Researcher: The target is a DUF3791 domain-containing protein from Bacteroidales: MTREHVEYITAVIGTLSLMLGVSSSCIYNRINAAGIIDGYLVKCYDVLHTFSLEYVAQDIIDIMKRKGLEIC

The starting nanobody, numbered sequentially like the target, is: QVQLVESGGGLVQAGGSLRLSCTASGRTSDIFNMAWFRQAPGKEREFLATVNWDRGSTYYMDSVKGRFTISRDKGKNTVYLQMDSLKPEDTAVYYCTAILVGYDIDLYWGQGTQVTVSS

The predicted pose of the binder on its target:
Amino acid sequence: MTREHVEYITAVIGTLSLMLGVSSSCIYNRINAAGIIDGYLVKCYDVLHTFSLEYVAQDIIDIMKRKGLEIC
Amino acid sequence: QVQLVESGGGLVQAGGSLRLSCTASGRTSDIFNMAWFRQAPGKEREFLATVNWDRGSTYYMDSVKGRFTISRDKGKNTVYLQMDSLKPEDTAVYYCTAILVGYDIDLYWGQGTQVTVSS
Repeated sequence: MTREHVEYITAVIGTLSLMLGVSSSCIYNRINAAGIIDGYLVKCYDVLHTFSLEYVAQDIIDIMKRKGLEIC
Repeated sequence: QVQLVESGGGLVQAGGSLRLSCTASGRTSDIFNMAWFRQAPGKEREFLATVNWDRGSTYYMDSVKGRFTISRDKGKNTVYLQMDSLKPEDTAVYYCTAILVGYDIDLYWGQGTQVTVSS
């Protein structure tokens, strides 16, 4: 995982934390367990990093809903 | 598996319009997001616009906002890019992408369609 991937993941998680009012560590643990860190943010980085952070954060909320999972 | 086929490219004069289409086939029930990119000769591939499949929410690059419109037809598994007020610098190969969210998350690219804008 590159430095740019780490910075991106951190920014997306921070955006989710502000949007949902929950801790970044809880968000990281839940979305990582759902395969979103590696399977979405890293795998699709070349597409996703061109979108706004808020757009991608909403995408993650929607993916968790499709999976029947709660973020926090 | 999903296959993406772009169409609607061609030659157009500056100031003109084109409508691109990209149709997904195969396992299309998992489509989550579709987007348009372009690549001009000697340049990096450039994001243009994206649409979320369920919500219909869009996001555009500032450089094309107001001139390009992305839309989708869920029934036809098709995303469109309406391009108005075309300029010679819009000349590029245009690619569609799809992100599918099922058991796994997968990213697909089309083969591209050429758009040439003459002055």

Modeller: All structures and binding effects here are computed predictions, not measurements.

Researcher: The first trial is R55L/Y59R/I99A. What do those binder residues touch?

Modeller: R55 forms salt bridges with target D59 and D62, Y59 rests on target F51, S52 and Y55, and I99 meets target Y40 and C44. The variant is predicted to bind far worse. It has no reliable pose, so the cause is unclear.

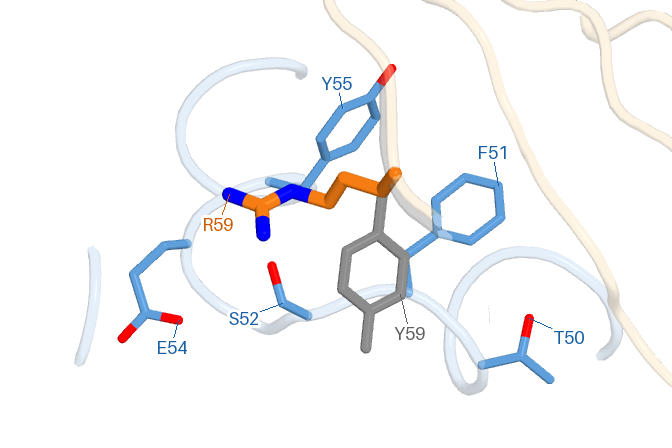
Y59R, laid onto the earlier design's pose, near target F51, S52 and Y55, with the old side chain gray, the new orange and the target blue. Only one of the repeated predictions is pictured each time, with dashes for its possible hydrogen bonds; some don't hold up in repeat predictions, and the text doesn't count them.

Researcher: What about T58I/V101L?

Modeller: T58 only grazes target Y55. V101 contacts target I63 and R66, with a backbone hydrogen bond to the latter. Predicted affinity rises, making this the best design so far. I58 stays peripheral and L101 keeps the packing, but backbone bonds from binder positions 30, 31 and 101 to target R66 disappear. The contacts don't explain the gain.

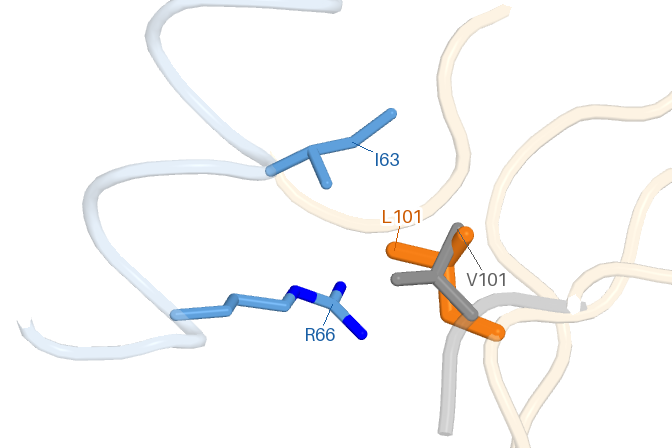
V101L beside target I63 and R66.

Researcher: And adding A35G/D54S/Y59R to that?

Modeller: A35 brushes target F51, D54 pairs with target R66, and Y59 covers target F51, S52 and Y55. This comes out far behind in the prediction, without a trustworthy pose. Y59R recurs, making it a suspect, though losing the salt bridge could also matter.

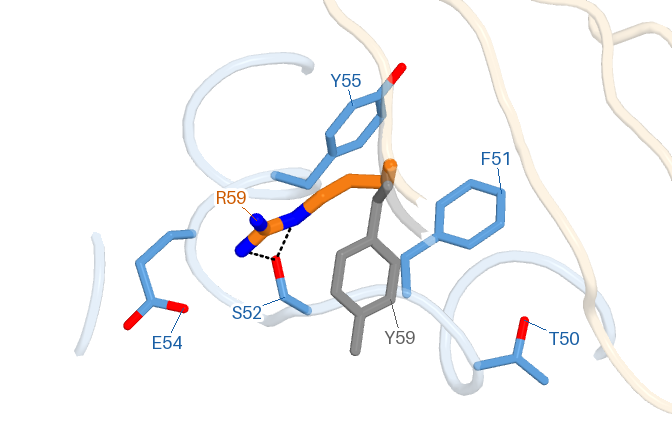
Y59R near target F51, S52 and Y55.

Researcher: How does F32V/N52S/L107W fare?

Modeller: F32 lies against target D59, D62 and I63, N52 hydrogen-bonds to target Y55 and D59, and L107 contacts target C44 and V47. The predicted effect is strongly negative, and the pose is again uncertain. The smaller residues may leave gaps, or tryptophan may crowd its site.

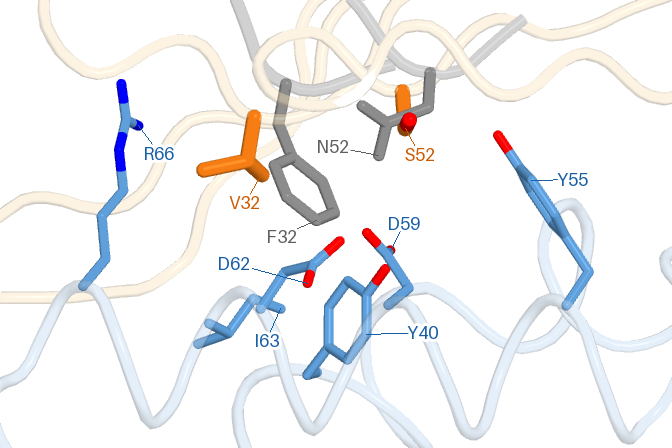
F32V and N52S near target Y55, D59, D62 and I63.

Researcher: Next is F32L/R55P.

Modeller: That replaces the ring on target D59, D62 and I63, and the arginine pairing with both aspartates. The variant is inferior by the score. L32 touches target Y40, D59 and I63, while P55 makes no lasting contact. Proline cannot form the salt bridges and may distort CDR2, where N52 and S57 each lose a hydrogen bond.

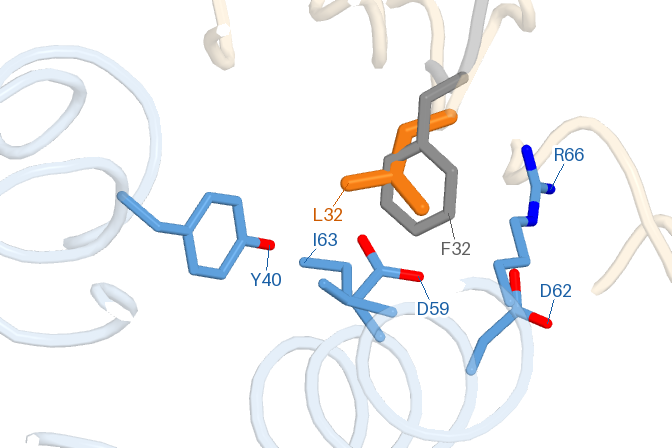
F32L among target Y40, D59, D62 and I63.

Researcher: What happens with V51I/I58N/Y59G?

Modeller: V51 and I58 skim target Y55, while Y59 lies across target F51, S52 and Y55. Predicted affinity is essentially unchanged, so the T58I/V101L design stays. All three new residues hardly reach target Y55, and binder N33 gains a hydrogen bond to it. The tyrosine's packing appears dispensable here.

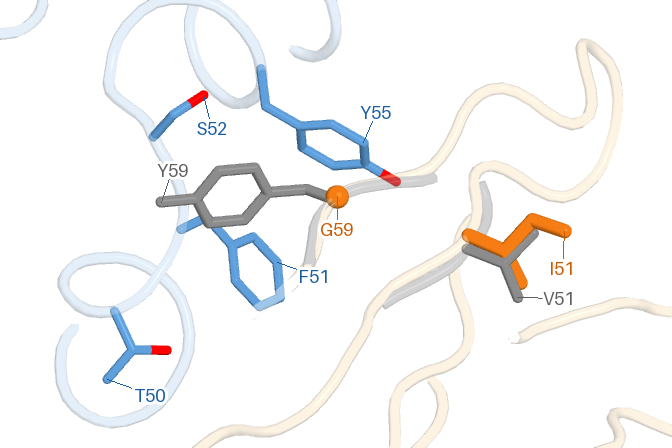
Y59G and V51I near target F51, S52 and Y55.

Researcher: And V51Y/I105L/D106E?

Modeller: V51 is marginal to target Y55. In CDR3, I105 contacts target Y40 and makes a backbone bond to target K43, with which D106 forms a salt bridge. Predicted affinity falls sharply. Y51 stays marginal and L105 adds packing on target G39 and I63, but E106 loses the salt bridge. Glutamate's extra length may misplace the charge.

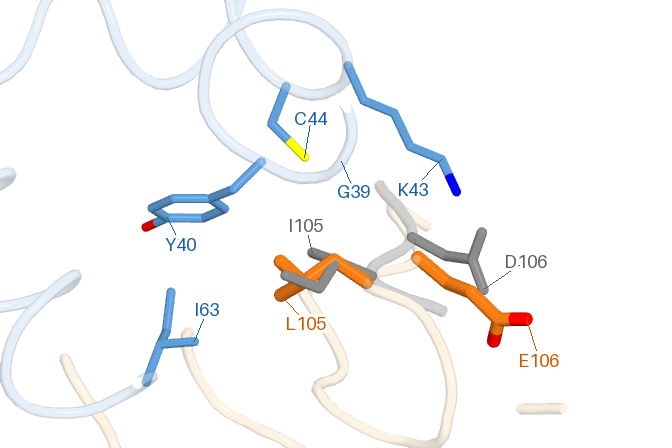
I105L and D106E near target G39, Y40, K43 and I63.

Researcher: What does D54E/D106Y do?

Modeller: It changes the aspartates paired with target R66 and K43, respectively. The design is predicted to bind worse. E54 has no stable contact and Y106 only grazes the lysine. Losing both salt bridges is the likely cost.

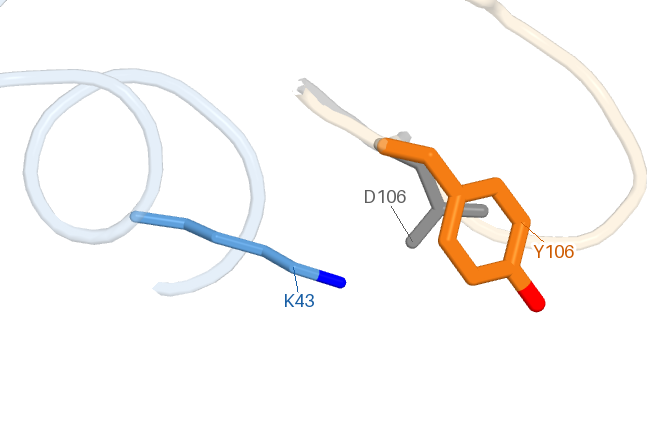
D106Y beside target K43.

Researcher: Now N33D/V51K/R55Y?

Modeller: N33 rests on target F51, V51 skims target Y55, and R55 contacts target Q58 and pairs with target D59 and D62. This comes out ahead in the prediction and becomes the best design so far. K51 remains peripheral, and the binder's new Y55 leans on target D62. Binder D33 and T50 now hydrogen-bond to the target's Y55. That may outweigh the lost salt bridges and D33's proximity to the like-charged target D59, though no mutation is isolated.

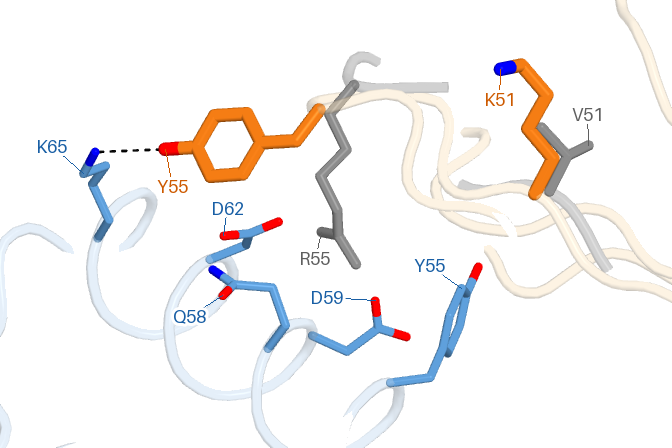
R55Y and V51K near target Y55, Q58, D59 and D62.

Researcher: What about I31L/Y55R/L101V, which restores two starting residues?

Modeller: I31 has no persistent contact, binder Y55 touches target D62, and L101 sits on target I63 and R66. The variant is superior by the score and is carried forward. R55 regains both salt bridges and bonds to the backbone of target Y55. The backbones of binder D30, L31 and V101 all bond to target R66. The gain plausibly comes from combining these contacts with those of binder D33.

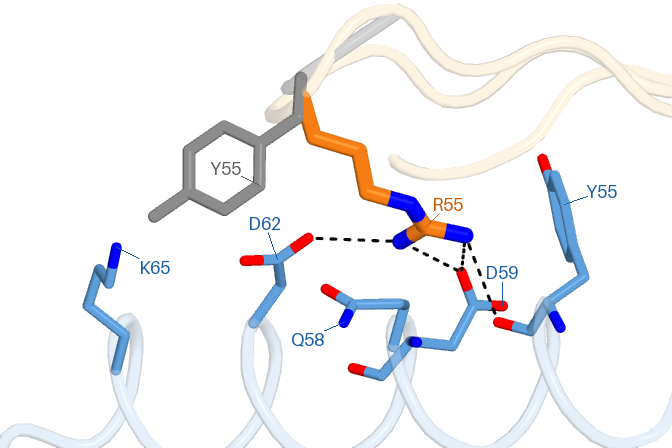
Y55R among target Y55, Q58, D59 and D62.

Researcher: How does D33E/S57A/Y103E compare?

Modeller: D33 bonds to target Y55, S57 rests against that tyrosine, and Y103 brushes target K67. It comes out level in the prediction and isn't kept. E33 preserves the hydrogen bond, A57 still contacts the tyrosine, and E103 remains marginal. Either acid seems to serve at binder position 33.

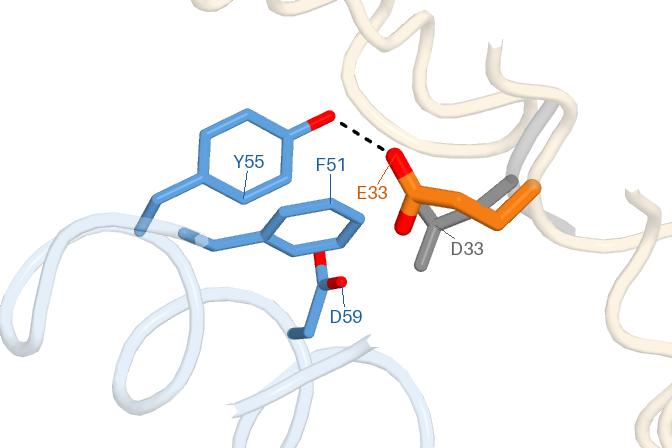
D33E near target F51, Y55 and D59.

Researcher: And D33V/T50M/I105Q?

Modeller: D33 and T50 both bond to target Y55, with T50 also touching target F51. I105 lies on target Y40 and I63. The predicted effect is large and negative. V33 and M50 lose those hydrogen bonds, while Q105 keeps its backbone bond to target K43 but leaves target I63. Nonpolar groups replace polar partners and a polar group enters a hydrophobic site, and either could be costly.

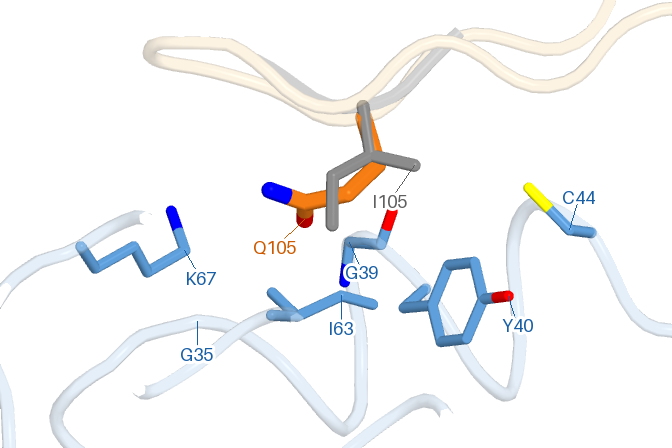
I105Q near target G39, Y40 and I63.

Researcher: What about D33S/D54S/Y59K?

Modeller: D33 bonds to target Y55, D54 pairs with target R66, and Y59 spans target F51, S52 and Y55. This is predicted to bind much worse. The serines make little contact, K59 retains only target Y55, and binder T50, N52 and R55 lose bonds to that tyrosine. The network around it seems to unravel, alongside the lost salt bridge.

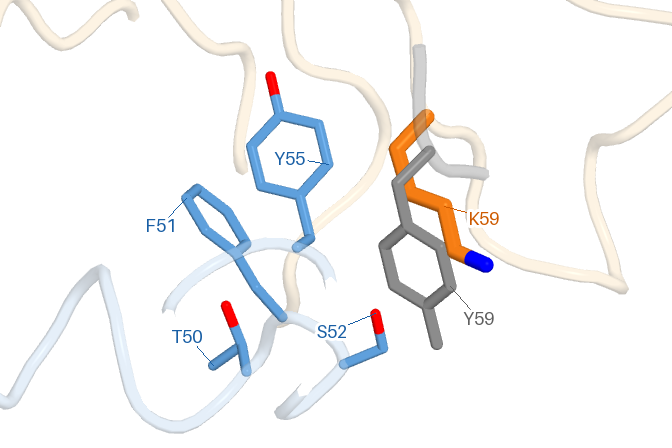
Y59K near target F51, S52 and Y55.

Researcher: Next, D30S/K51F?

Modeller: D30 bonds through its backbone to target R66, and K51 scarcely reaches target Y55. Predicted affinity holds steady, and neither mutation is adopted. S30 keeps the bond, which needs no particular side chain, and F51 in the binder remains peripheral.

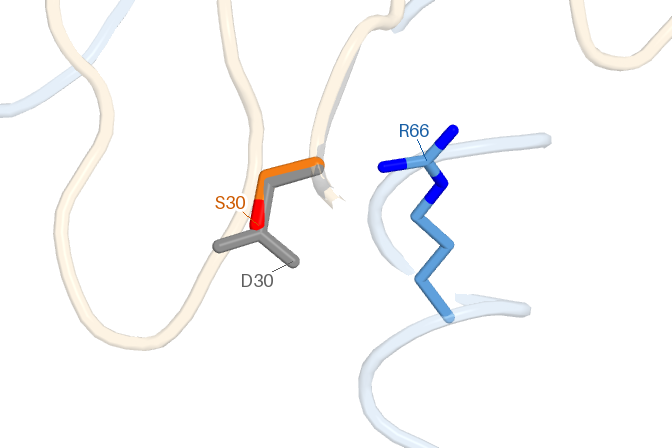
D30S beside target R66.

Researcher: And Y59N/Y103E/L107N?

Modeller: Y59 covers target F51, S52 and Y55, Y103 grazes target K67, and L107 contacts target C44 and V47. The predicted effect is neutral, so the best design so far stands. N59 bonds to the backbone of target S52 and touches target Y55, while E103 and N107 make only glancing contact. The new bond may offset lost packing, or that packing may matter little.

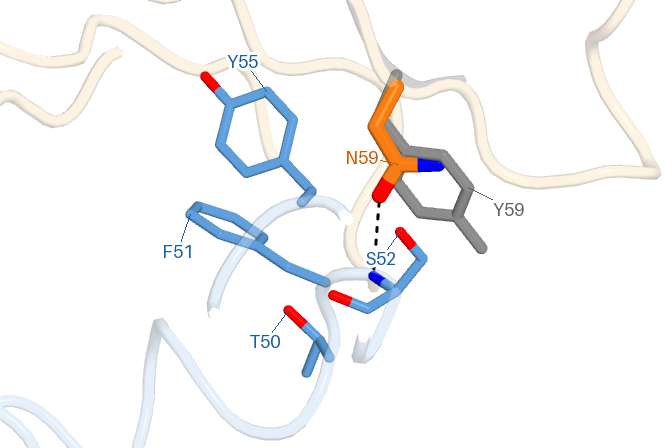
Y59N near target F51, S52 and Y55.

Researcher: What does D54E/I105E/L107M do?

Modeller: D54 touches target D62 and pairs with target R66, I105 lies on target Y40 and I63, and L107 meets target C44 and V47. The variant is far inferior by the score. E54 keeps the salt bridge, M107 keeps the packing, and E105 gains a salt bridge to target K67. However, E105 leaves target I63, and binder D30 and V101 lose contacts with target R66. A charge at this hydrophobic site may cost more than its pairing returns.

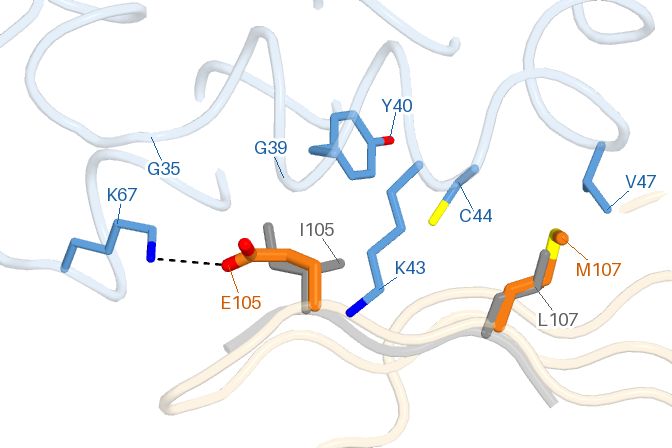
I105E and L107M near target Y40, K43, C44, V47 and K67.

Researcher: Which design is best overall?

Modeller: The one from trial 10, carrying I31L/N33D/V51K/T58I relative to the start. It is predicted to bind far better than the starting nanobody, with a confidently modelled interface: QVQLVESGGGLVQAGGSLRLSCTASGRTSDLFDMAWFRQAPGKEREFLATKNWDRGSIYYMDSVKGRFTISRDKGKNTVYLQMDSLKPEDTAVYYCTAILVGYDIDLYWGQGTQVTVSS

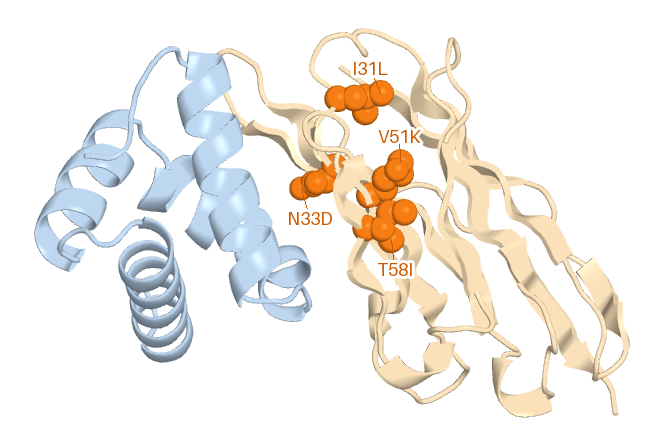
The final complex, with the target pale blue, the binder pale orange and side chains that differ from the start as orange spheres.

Researcher: What does this target want from a binder?

Modeller: Mutations always came in groups, so individual preferences are inferences. The predictions favor surrounding target Y55 with hydrogen-bond partners: an acid at binder position 33, plus T50 and N52. They favor short acids at binder 54 and 106, facing target R66 and K43, and arginine at binder 55, facing target D59 and D62, although tyrosine there also features in an improved design.

Binder F32, V101 and I105 supply hydrophobic contact around target I63, while the backbone at binder 30, 31 and 101 holds target R66. Binder framework residues F37 and W109 cover target V47, and binder F47 covers target T50 and F51, though these go untested.

Binder positions 30, 51, 57, 58 and 103 appear more tolerant, and 59 accepts glycine or asparagine. The predictions favor avoiding a positive charge at binder 59, valine or serine at 33, proline at 55, and replacement of F32, D54, I105 or D106, even by close chemical relatives.